Nanobody design against ribonuclease P protein component 2

A loop tyrosine, flanked by a lysine and a glycine, was the most distinctive residue of this site on ribonuclease P protein component 2 from the DPANN group. Beside it lay strands bearing leucines and charged side chains. All structures and effects on binding here came from prediction, so they are presumably reasonable guesses rather than measurements.

Target sequence: MLSSSLREKRHYLALELLSEASLSQDQARNALQSAVKDFLGSAEAGTAGMQIIELKPLKEKGGKKYGLFVMRGILSINRKKVLKTRAALSLISEIGGKKASCTVLGVSGTLRALREKFLK

Starting nanobody sequence: QVQLQESGGGLVQPGGSLRLSCAASGSIFIIRFQGWYRQPPGKQREWVATIPVKPRPFYADSVKGRFAISRDNAKNTVYLQMNDLKPEDTAVYYCNADTWSGDSWGQGTQVTVSS

Predicted structure:
């Protein structure tokens, strides 16, 4: 972890997970964390400082849109790692043995701007 | 606002094929992903197939291997190719666009699979 006086500025990524099956919070968190760690490697992933700010299933029945599972969320990350993080997330093709995908809806330097532009 | 118009439904024999089309118009830049849903007689609407912005299609188990979803970005049209149709595929088929301002639905097109 960089010292607080030298810590890199954070950027926030709005994301959307689609899946053929329901995902638990733990499954979604683990998939996101593993994708970033696998792509960057353990050392670089540590300095990227990824934090999951929120993951919310769609308002409908348990996140399902007539059977399609949809979840939206926000990641916080070191601004220098945004491009690599987008690449890592784009490689997600399965979660829990079921077809899934992650789309980054947008990136912003503040949570307020991110929510207004990409999650409202 | 996004407007959707389906076409291509009809009557077909078991084992036959149909291709549904869904033309999108209006504020199409607000679309997050598009798909097809169906409502069989006397049943609830159910998901059939989805095509996200990155075109990695998703399918309900009941249609995998028989149905294919695709998109022509120049025409803002999503297609559903339905092969090896079965009587249980009989339904009103709706195209859908999941957008920043909520769902947009077409009016539906009837598909009937009958001898």
């Amino acid at each position: 972890m960089l010292s607080s006086s030298l810590r890199e500025k954070r950027h926030y990524l709005a994301l959307e997970l689609l899946s053929e099956a329901s995902l638990s919070q733990d499954q979604a968190r683990n998939a996101l964390q593993s994708a970033v760690k696998d792509f960057l490697g353990s050392a670089e992933a540590g300095t990227a400082g990824m934090q999951i700010i929120e993951l919310k299933p769609l308002k409908e029945k348990g996140g399902k849109k007539y059977g399609l599972f949809v979840m939206r969320g926000i990641l916080s990350i070191n601004r220098k790692k945004v491009l690599k993080t987008r690449a890592a997330l784009s490689l997600i093709s399965e979660i829990g043995g079921k077809k899934a995908s992650c789309t980054v809806l947008g990136v912003s330097g503040t949570l307020r701007a991110l929510r207004e532009k990409f999650l409202k | 606002q996004v407007q959707l118009q389906e076409s291509g439904g009809g009557l077909v024999q078991p084992g036959g094929s149909l291709r549904l089309s869904c033309a999108a118009s209006g504020s199409i830049f607000i679309i997050r992903f598009q798909g097809w849903y169906r409502q069989p007689p006397g049943k609830q609407r159910e998901w059939v197939a989805t095509i996200p912005v990155k075109p990695r299609p998703f399918y309900a188990d009941s249609v995998k291997g028989r149905f294919a979803i695709s998109r022509d970005n120049a025409k803002n049209t999503v297609y559903l190719q339905m092969n090896d149709l079965k009587p249980e595929d009989t339904a009103v088929y709706y195209c859908n666009a999941d957008t920043w301002s909520g769902d947009s639905w077409g009016q539906g097109t009837q598909v009937t699979v009958s001898s």

Numbering runs sequentially along each chain, without an antibody scheme. Replacements always refer to the binder.

In the starting model, binder framework residues Y37, R45, W47 and W105 gathered around target Y66. In CDR1, R32 paired with target E16 and F33 lay against target E16, L18 and L68. F58 in CDR2 covered a patch that included target L18, E20 and K99 to S101. In CDR3, D98 and D103 paired with target K65, while W100 rested on target L105 and F118.

Trial 1. T50R+W100V+D103E sent computed binding far down from the starting design, leaving no reliable pose. T50 had rested on target L68, W100 on L105 and F118, and D103 had paired with K65. Arginine brought charge to a nonpolar contact and valine offered much less surface than tryptophan, but their effects could not be separated.

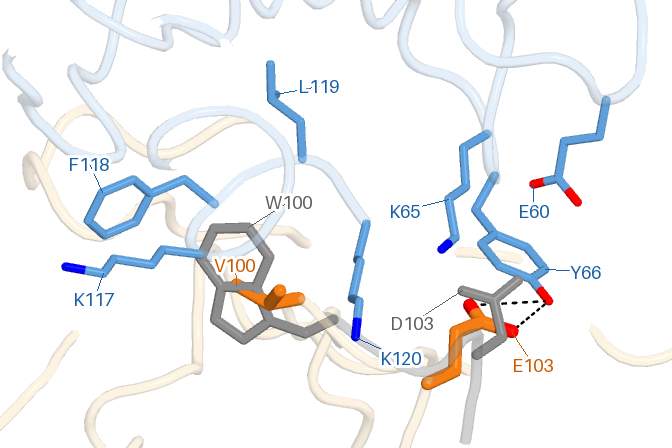
W100V and D103E near target K65, Y66 and F118, with old side chains gray, new ones orange and target residues blue. The close-ups each come from a single predicted structure, whose polar contacts are dashed; the discussion ignores those that don't recur across predictions.

Trial 2. R56L+P57Y+F58N was predicted to diminish binding greatly, and the model could not place the variant with confidence. R56 had only grazed the target, P57 had made a backbone hydrogen bond to target K99, and F58 had covered a broad patch. Exchanging that ring for a small polar amide was a plausible cause, though not an isolated one.

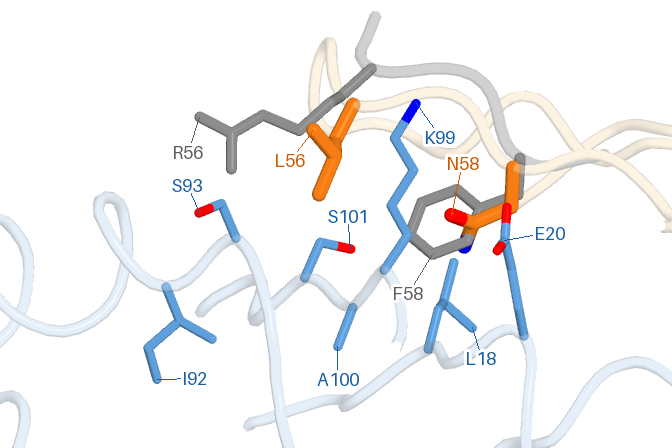
F58N and R56L laid onto the earlier pose, near target L18, E20 and K99 to S101.

Trial 3. R32Q+F33P was far inferior by the score and yielded no dependable complex. Glutamine lacked the charge behind R32's salt bridge to target E16. Proline could not cover target L18 and L68 as F33 had, and might also have bent CDR1.

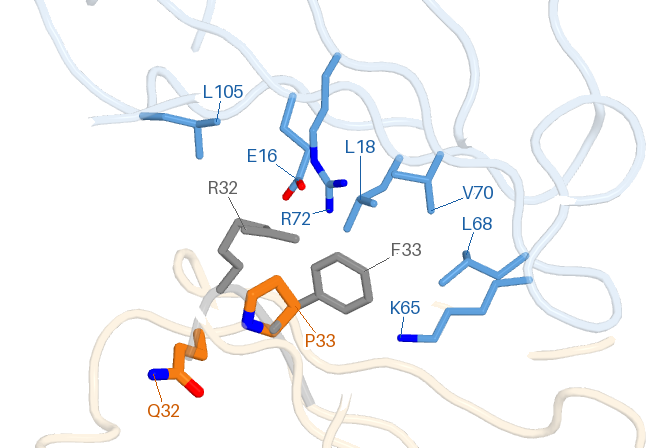
F33P and R32Q laid onto the earlier pose, near target E16, L18, L68 and R72.

Trial 4. With D103E alone, computed binding dropped sharply and the pose became uncertain. D103 had formed a salt bridge with target K65, and glutamate kept the charge while adding one methylene. Reach may therefore have mattered, although the contacts did not explain so large an effect. This replacement could by itself have accounted for trial 1.

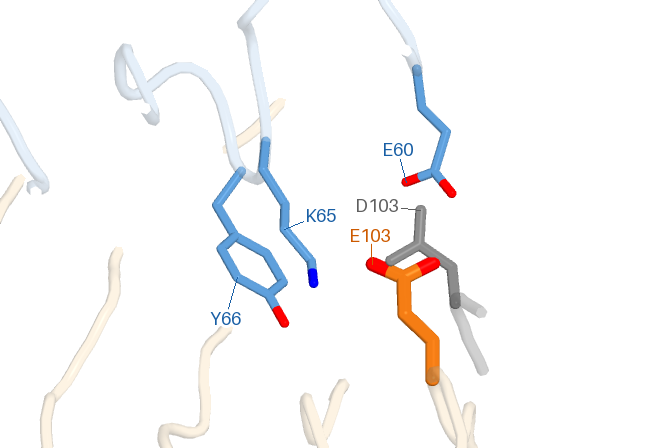
D103E beside target E60, K65 and Y66.

Trial 5. Y59L was predicted to diminish binding severely, with no trustworthy pose. Y59 had bonded to target E20 through its backbone, which leucine also possessed. The aromatic ring may have supported that stretch of the binder, but the contact alone gave no explanation.

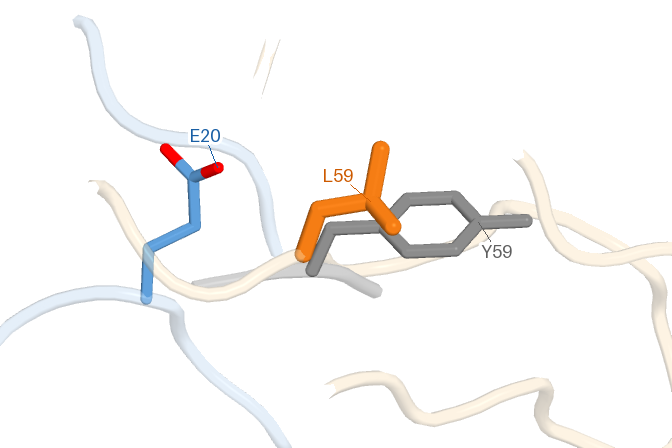
Y59L near target E20.

Trial 6. R32K+P57A scored as far inferior, and its placement was unresolved. Lysine kept the charge that R32 had offered target E16, but lacked arginine's flat, multiply bonding tip. Alanine could in principle keep the backbone bond to target K99, while loosening the loop. Either might have been responsible.

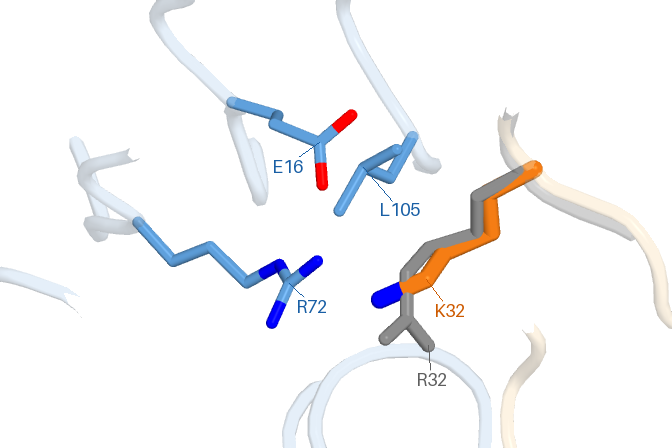
R32K laid onto the earlier pose, near target E16, R72 and L105.

Trial 7. F33I+K54Q+Y59F raised computed binding and became the current lead. I33 lay against target L18 and Y66, whereas F33 had touched E16, L18 and L68. Q54 only brushed the target, and F59 had no lasting contact. Target Y66 left binder Y37 and R45, and its backbone gained hydrogen bonds from W47 and T50. The smaller residue at 33 may have let the tyrosine resettle, but credit belonged to the three replacements together.

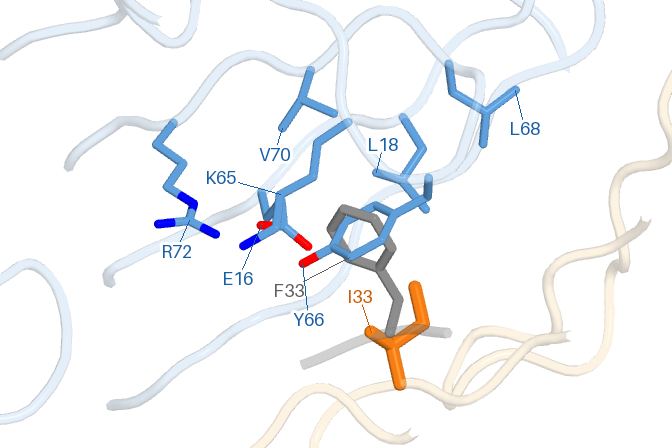
F33I among target E16, L18, Y66 and L68.

Trial 8. I33L took computed binding far below the current lead, and no convincing pose remained. I33 had fitted against target L18 and Y66. Since leucine has the same size and similar hydrophobicity, the result suggested a preference for isoleucine's shape, with its branch close to the backbone.

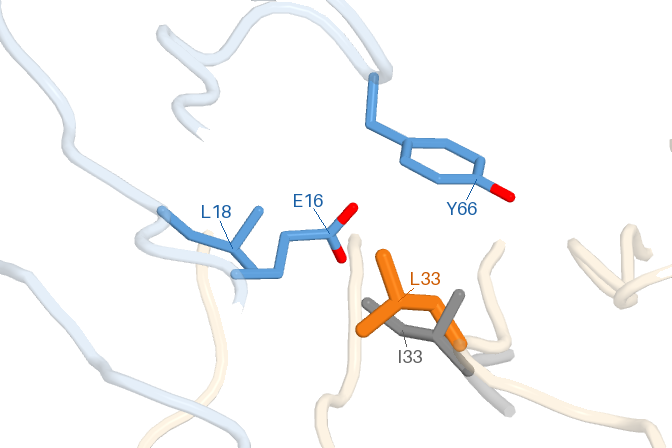
I33L near target E16, L18 and Y66.

Trial 9. P57Q+F58D was predicted to diminish binding heavily and gave no settled arrangement. P57 had bonded to target K99 through its backbone, while F58 had covered L18, E20, L68 and K99 to S101. Aspartate would put a negative charge near target E20 and the leucines, a likely mismatch, although glutamine's share was unknown.

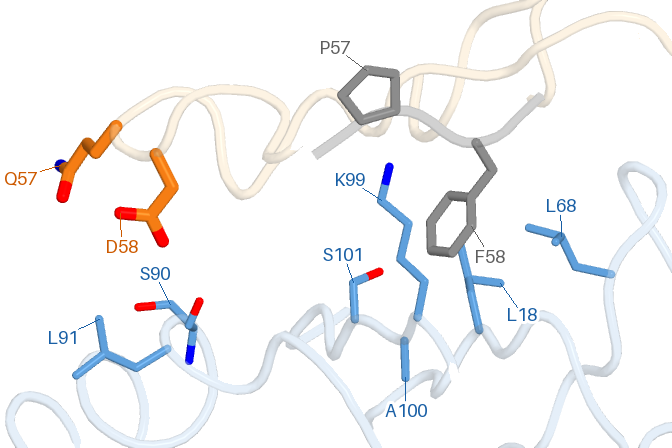
F58D and P57Q laid onto the earlier pose, near target L18, L68 and K99 to S101.

Trial 10. P52T+P57T was predicted to boost binding and was carried forward as the current lead. T52 only grazed target L18, on which P52 had rested, and T57 kept the backbone bond to K99. Binder Q54 and R56 gained hydrogen bonds to the backbone of target C102 and L91, respectively, while T50 lost its bond to Y66. Removing two prolines perhaps freed CDR2 to follow the target surface.

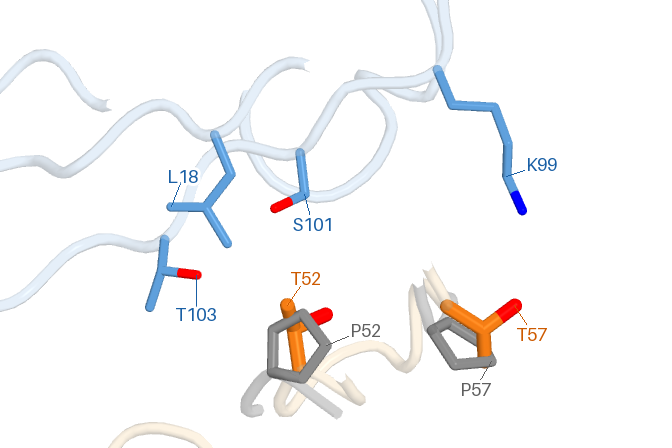
P52T and P57T near target L18, K99, S101 and T103.

Trial 11. R32I+T52I+D98G proved far inferior by the score. I32 touched target L105 instead of pairing with E16, and I52 made only glancing contacts. G98 gave up aspartate's salt bridge to target K65 and hydrogen bond to Y66. Binder D103 picked up K65, but that apparently could not make up for two lost charge pairs.

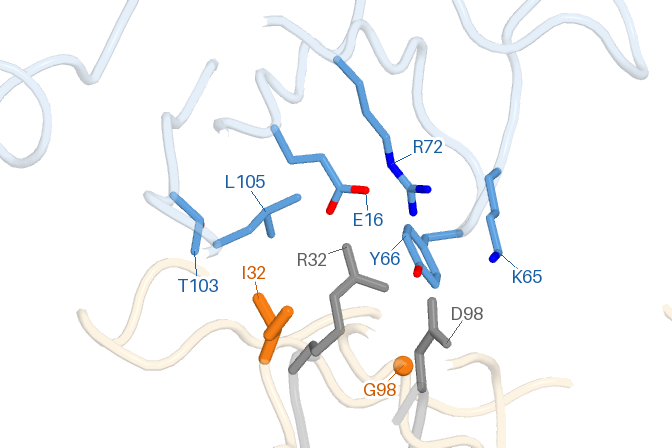
R32I and D98G near target E16, K65, Y66 and L105.

Trial 12. Computed binding went down with F58W. Tryptophan covered the same target residues as phenylalanine, but binder W47 lost contact with target L68 and binder K64 lost its salt bridge to E20. Although T50 and D103 gained polar contacts, the larger ring seemed to disturb its neighbours without reaching any new surface.

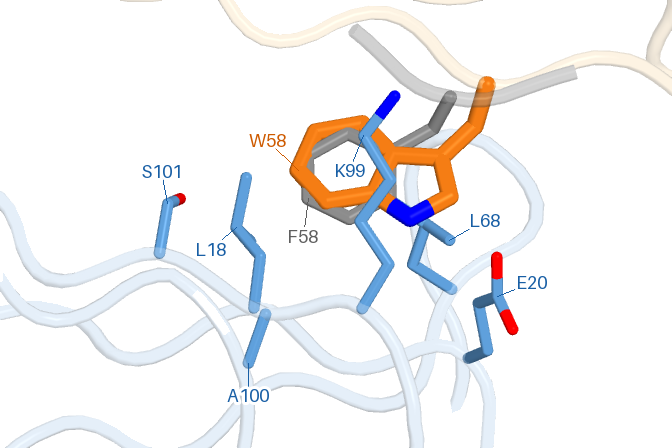
F58W against target L18, E20, L68 and K99 to S101.

Trial 13. T52L+V53A+F58N brought a large fall in computed binding, with no credible pose. T52 and V53 had made only light contacts, whereas F58 had been central to the interface. As in trial 2, the loss of its ring was the likeliest cause, again without being tested alone.

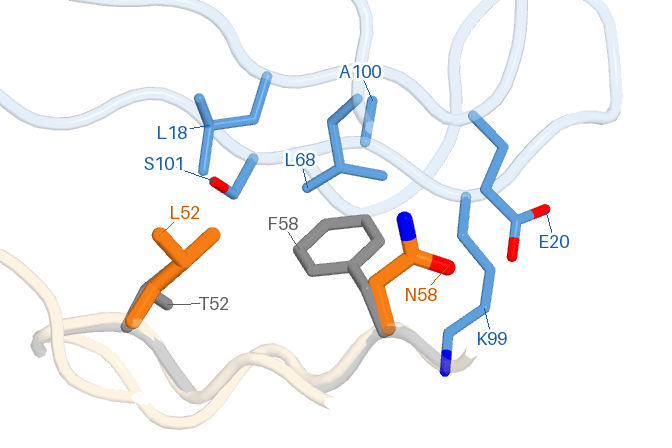
F58N and T52L laid onto the earlier pose, near target L18, L68 and S101.

Trial 14. R32S+F58L was predicted to diminish binding markedly, and the binder shifted. S32 made no bridge to target E16, and L58 left phenylalanine's patch for target Y66. Binder W47 lost its hold on target Y66's backbone, G67 and L68, while W100 reached R72 and G73. The two original side chains may jointly have fixed the binder's orientation.

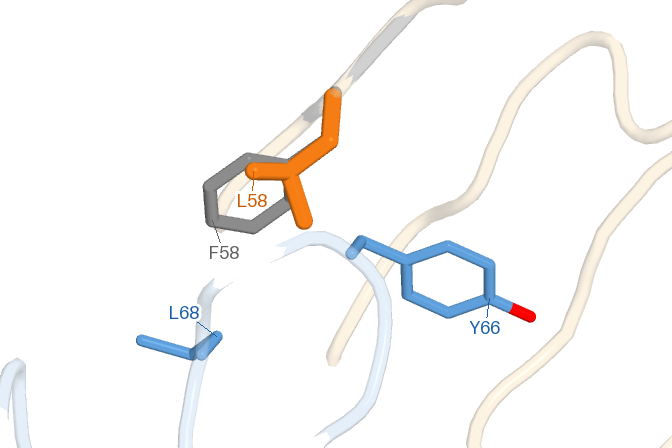
F58L near target Y66 and L68, with the old binder laid onto the new pose.

Trial 15. By the score, I33M+T52Y+R56T was far inferior. M33 added contact with target L18, and Y52 hydrogen bonded to E16 and T103. However, T56 lost the bonds that R56 had been making to the backbone of target S90, L91 and I92, and Q54 also lost its hold. Arginine's long reach may have been worth more than the new contacts, or tyrosine may have displaced the loop.

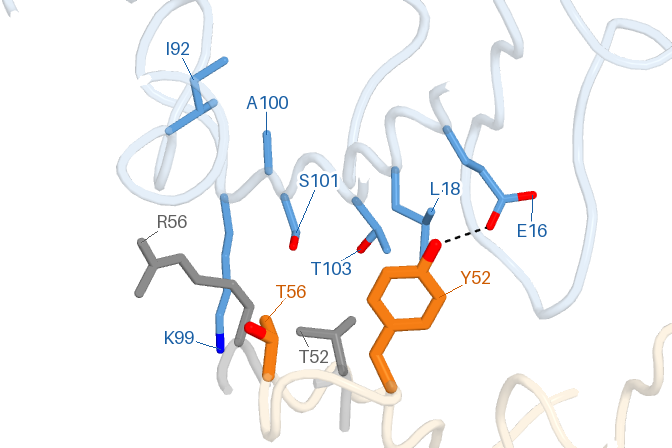
R56T and T52Y near target E16, L18, I92 and T103.

Trial 16. T52V was superior by the score and became the current lead. Like threonine, valine only skimmed target L18 and S101. Binder T50 regained its bond to the backbone of target Y66, and R32 no longer sat close to the like charge of target K65, though R56 lost its bond to L91 and F58 its contact with L18. A methyl in place of a hydroxyl plausibly suited the nearby leucine without adding bulk.

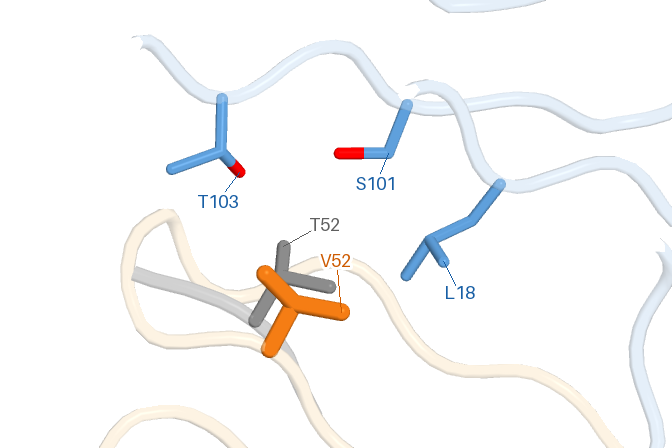
T52V near target L18, S101 and T103.

Trial 17. R32H+R56T+D103E lowered computed binding substantially. H32 made a hydrogen bond to target E16 in place of the salt bridge, and lost the bond to Y66. T56 no longer bonded to the backbone of target S90 and I92, and E103 made no stable contact with K65. Three polar anchors weakened together, so their costs could not be apportioned.

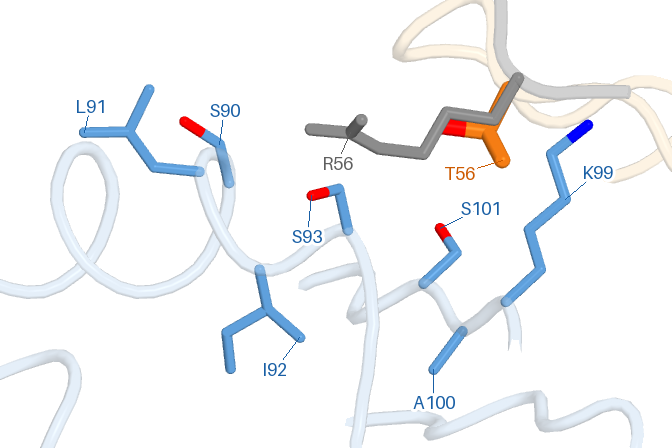
R56T near target S90, I92, S93 and S101.

Trial 18. R32H+S101T was predicted to diminish binding strongly. Binder position 101 had no persistent target contact before or after, which pointed to H32 as the probable cause. Shorter than arginine and mostly uncharged, it touched target L105 and hydrogen bonded to E16 but made no salt bridge. Both it and binder T50 lost their bonds to target Y66.

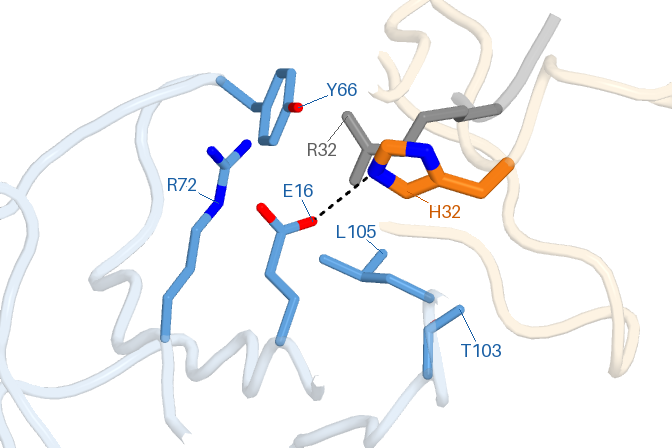
R32H near target E16, Y66, R72 and L105.

Trial 19. With I33L+P55G+D98V, computed binding went down. L33 still lay against target Y66, and position 55 stayed clear of the target. V98 also kept its packing on Y66, but lost aspartate's hydrogen bond to it and the salt bridge to K65. Those losses were a plausible cause, although I33L had already been costly alone.

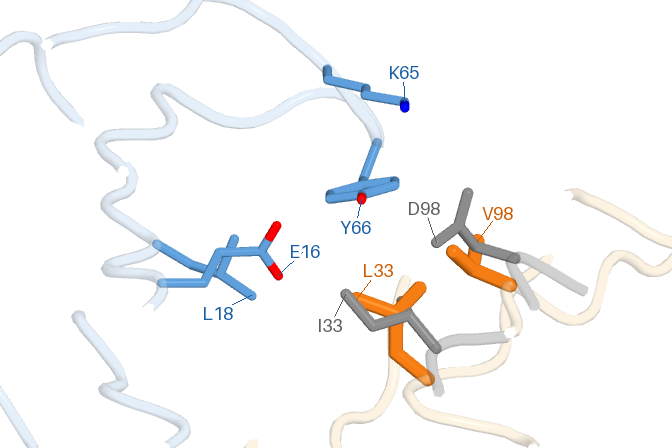
I33L and D98V near target L18, K65 and Y66.

The best design came from trial 16 and carried F33I+P52V+K54Q+P57T+Y59F. Its predicted binding was far above that of the start, and its interface was modelled with confidence.

Final nanobody sequence: QVQLQESGGGLVQPGGSLRLSCAASGSIFIIRIQGWYRQPPGKQREWVATIVVQPRTFFADSVKGRFAISRDNAKNTVYLQMNDLKPEDTAVYYCNADTWSGDSWGQGTQVTVSS

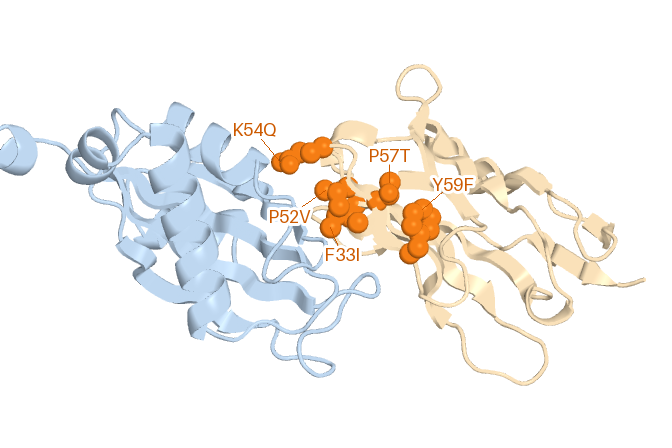
The whole final complex, with the target pale blue, the binder pale orange and side chains that differ from the start as orange spheres.

The predictions favored a binder that enclosed target Y66, with I33 against it, W47 and T50 bonding to its backbone, and R32 and D98 supplying further hydrogen bonds. They also favored matched charges: R32 for target E16, K64 for target E20, and the short aspartates D98 and D103 for target K65. Every variant lacking R32 scored far lower, although it was never replaced alone.

In CDR2, the models preferred phenylalanine at 58 for the patch around target L68 and K99 to S101, a small nonpolar valine at 52, and arginine at 56 to reach the backbone of target S90 and I92. T57 and F59 came in with other replacements, so their individual value remained uncertain. W100 stayed on target L105 and F118 in the final model.

The clearest replacements to avoid were those that lowered computed binding on their own: I33L, F58W, Y59L and D103E. Combined replacements also argued against small or polar residues at 58, bulky ones at 52, and shorter ones at 56. On this target, the predictions depended on exact shape and reach, even between chemically similar side chains.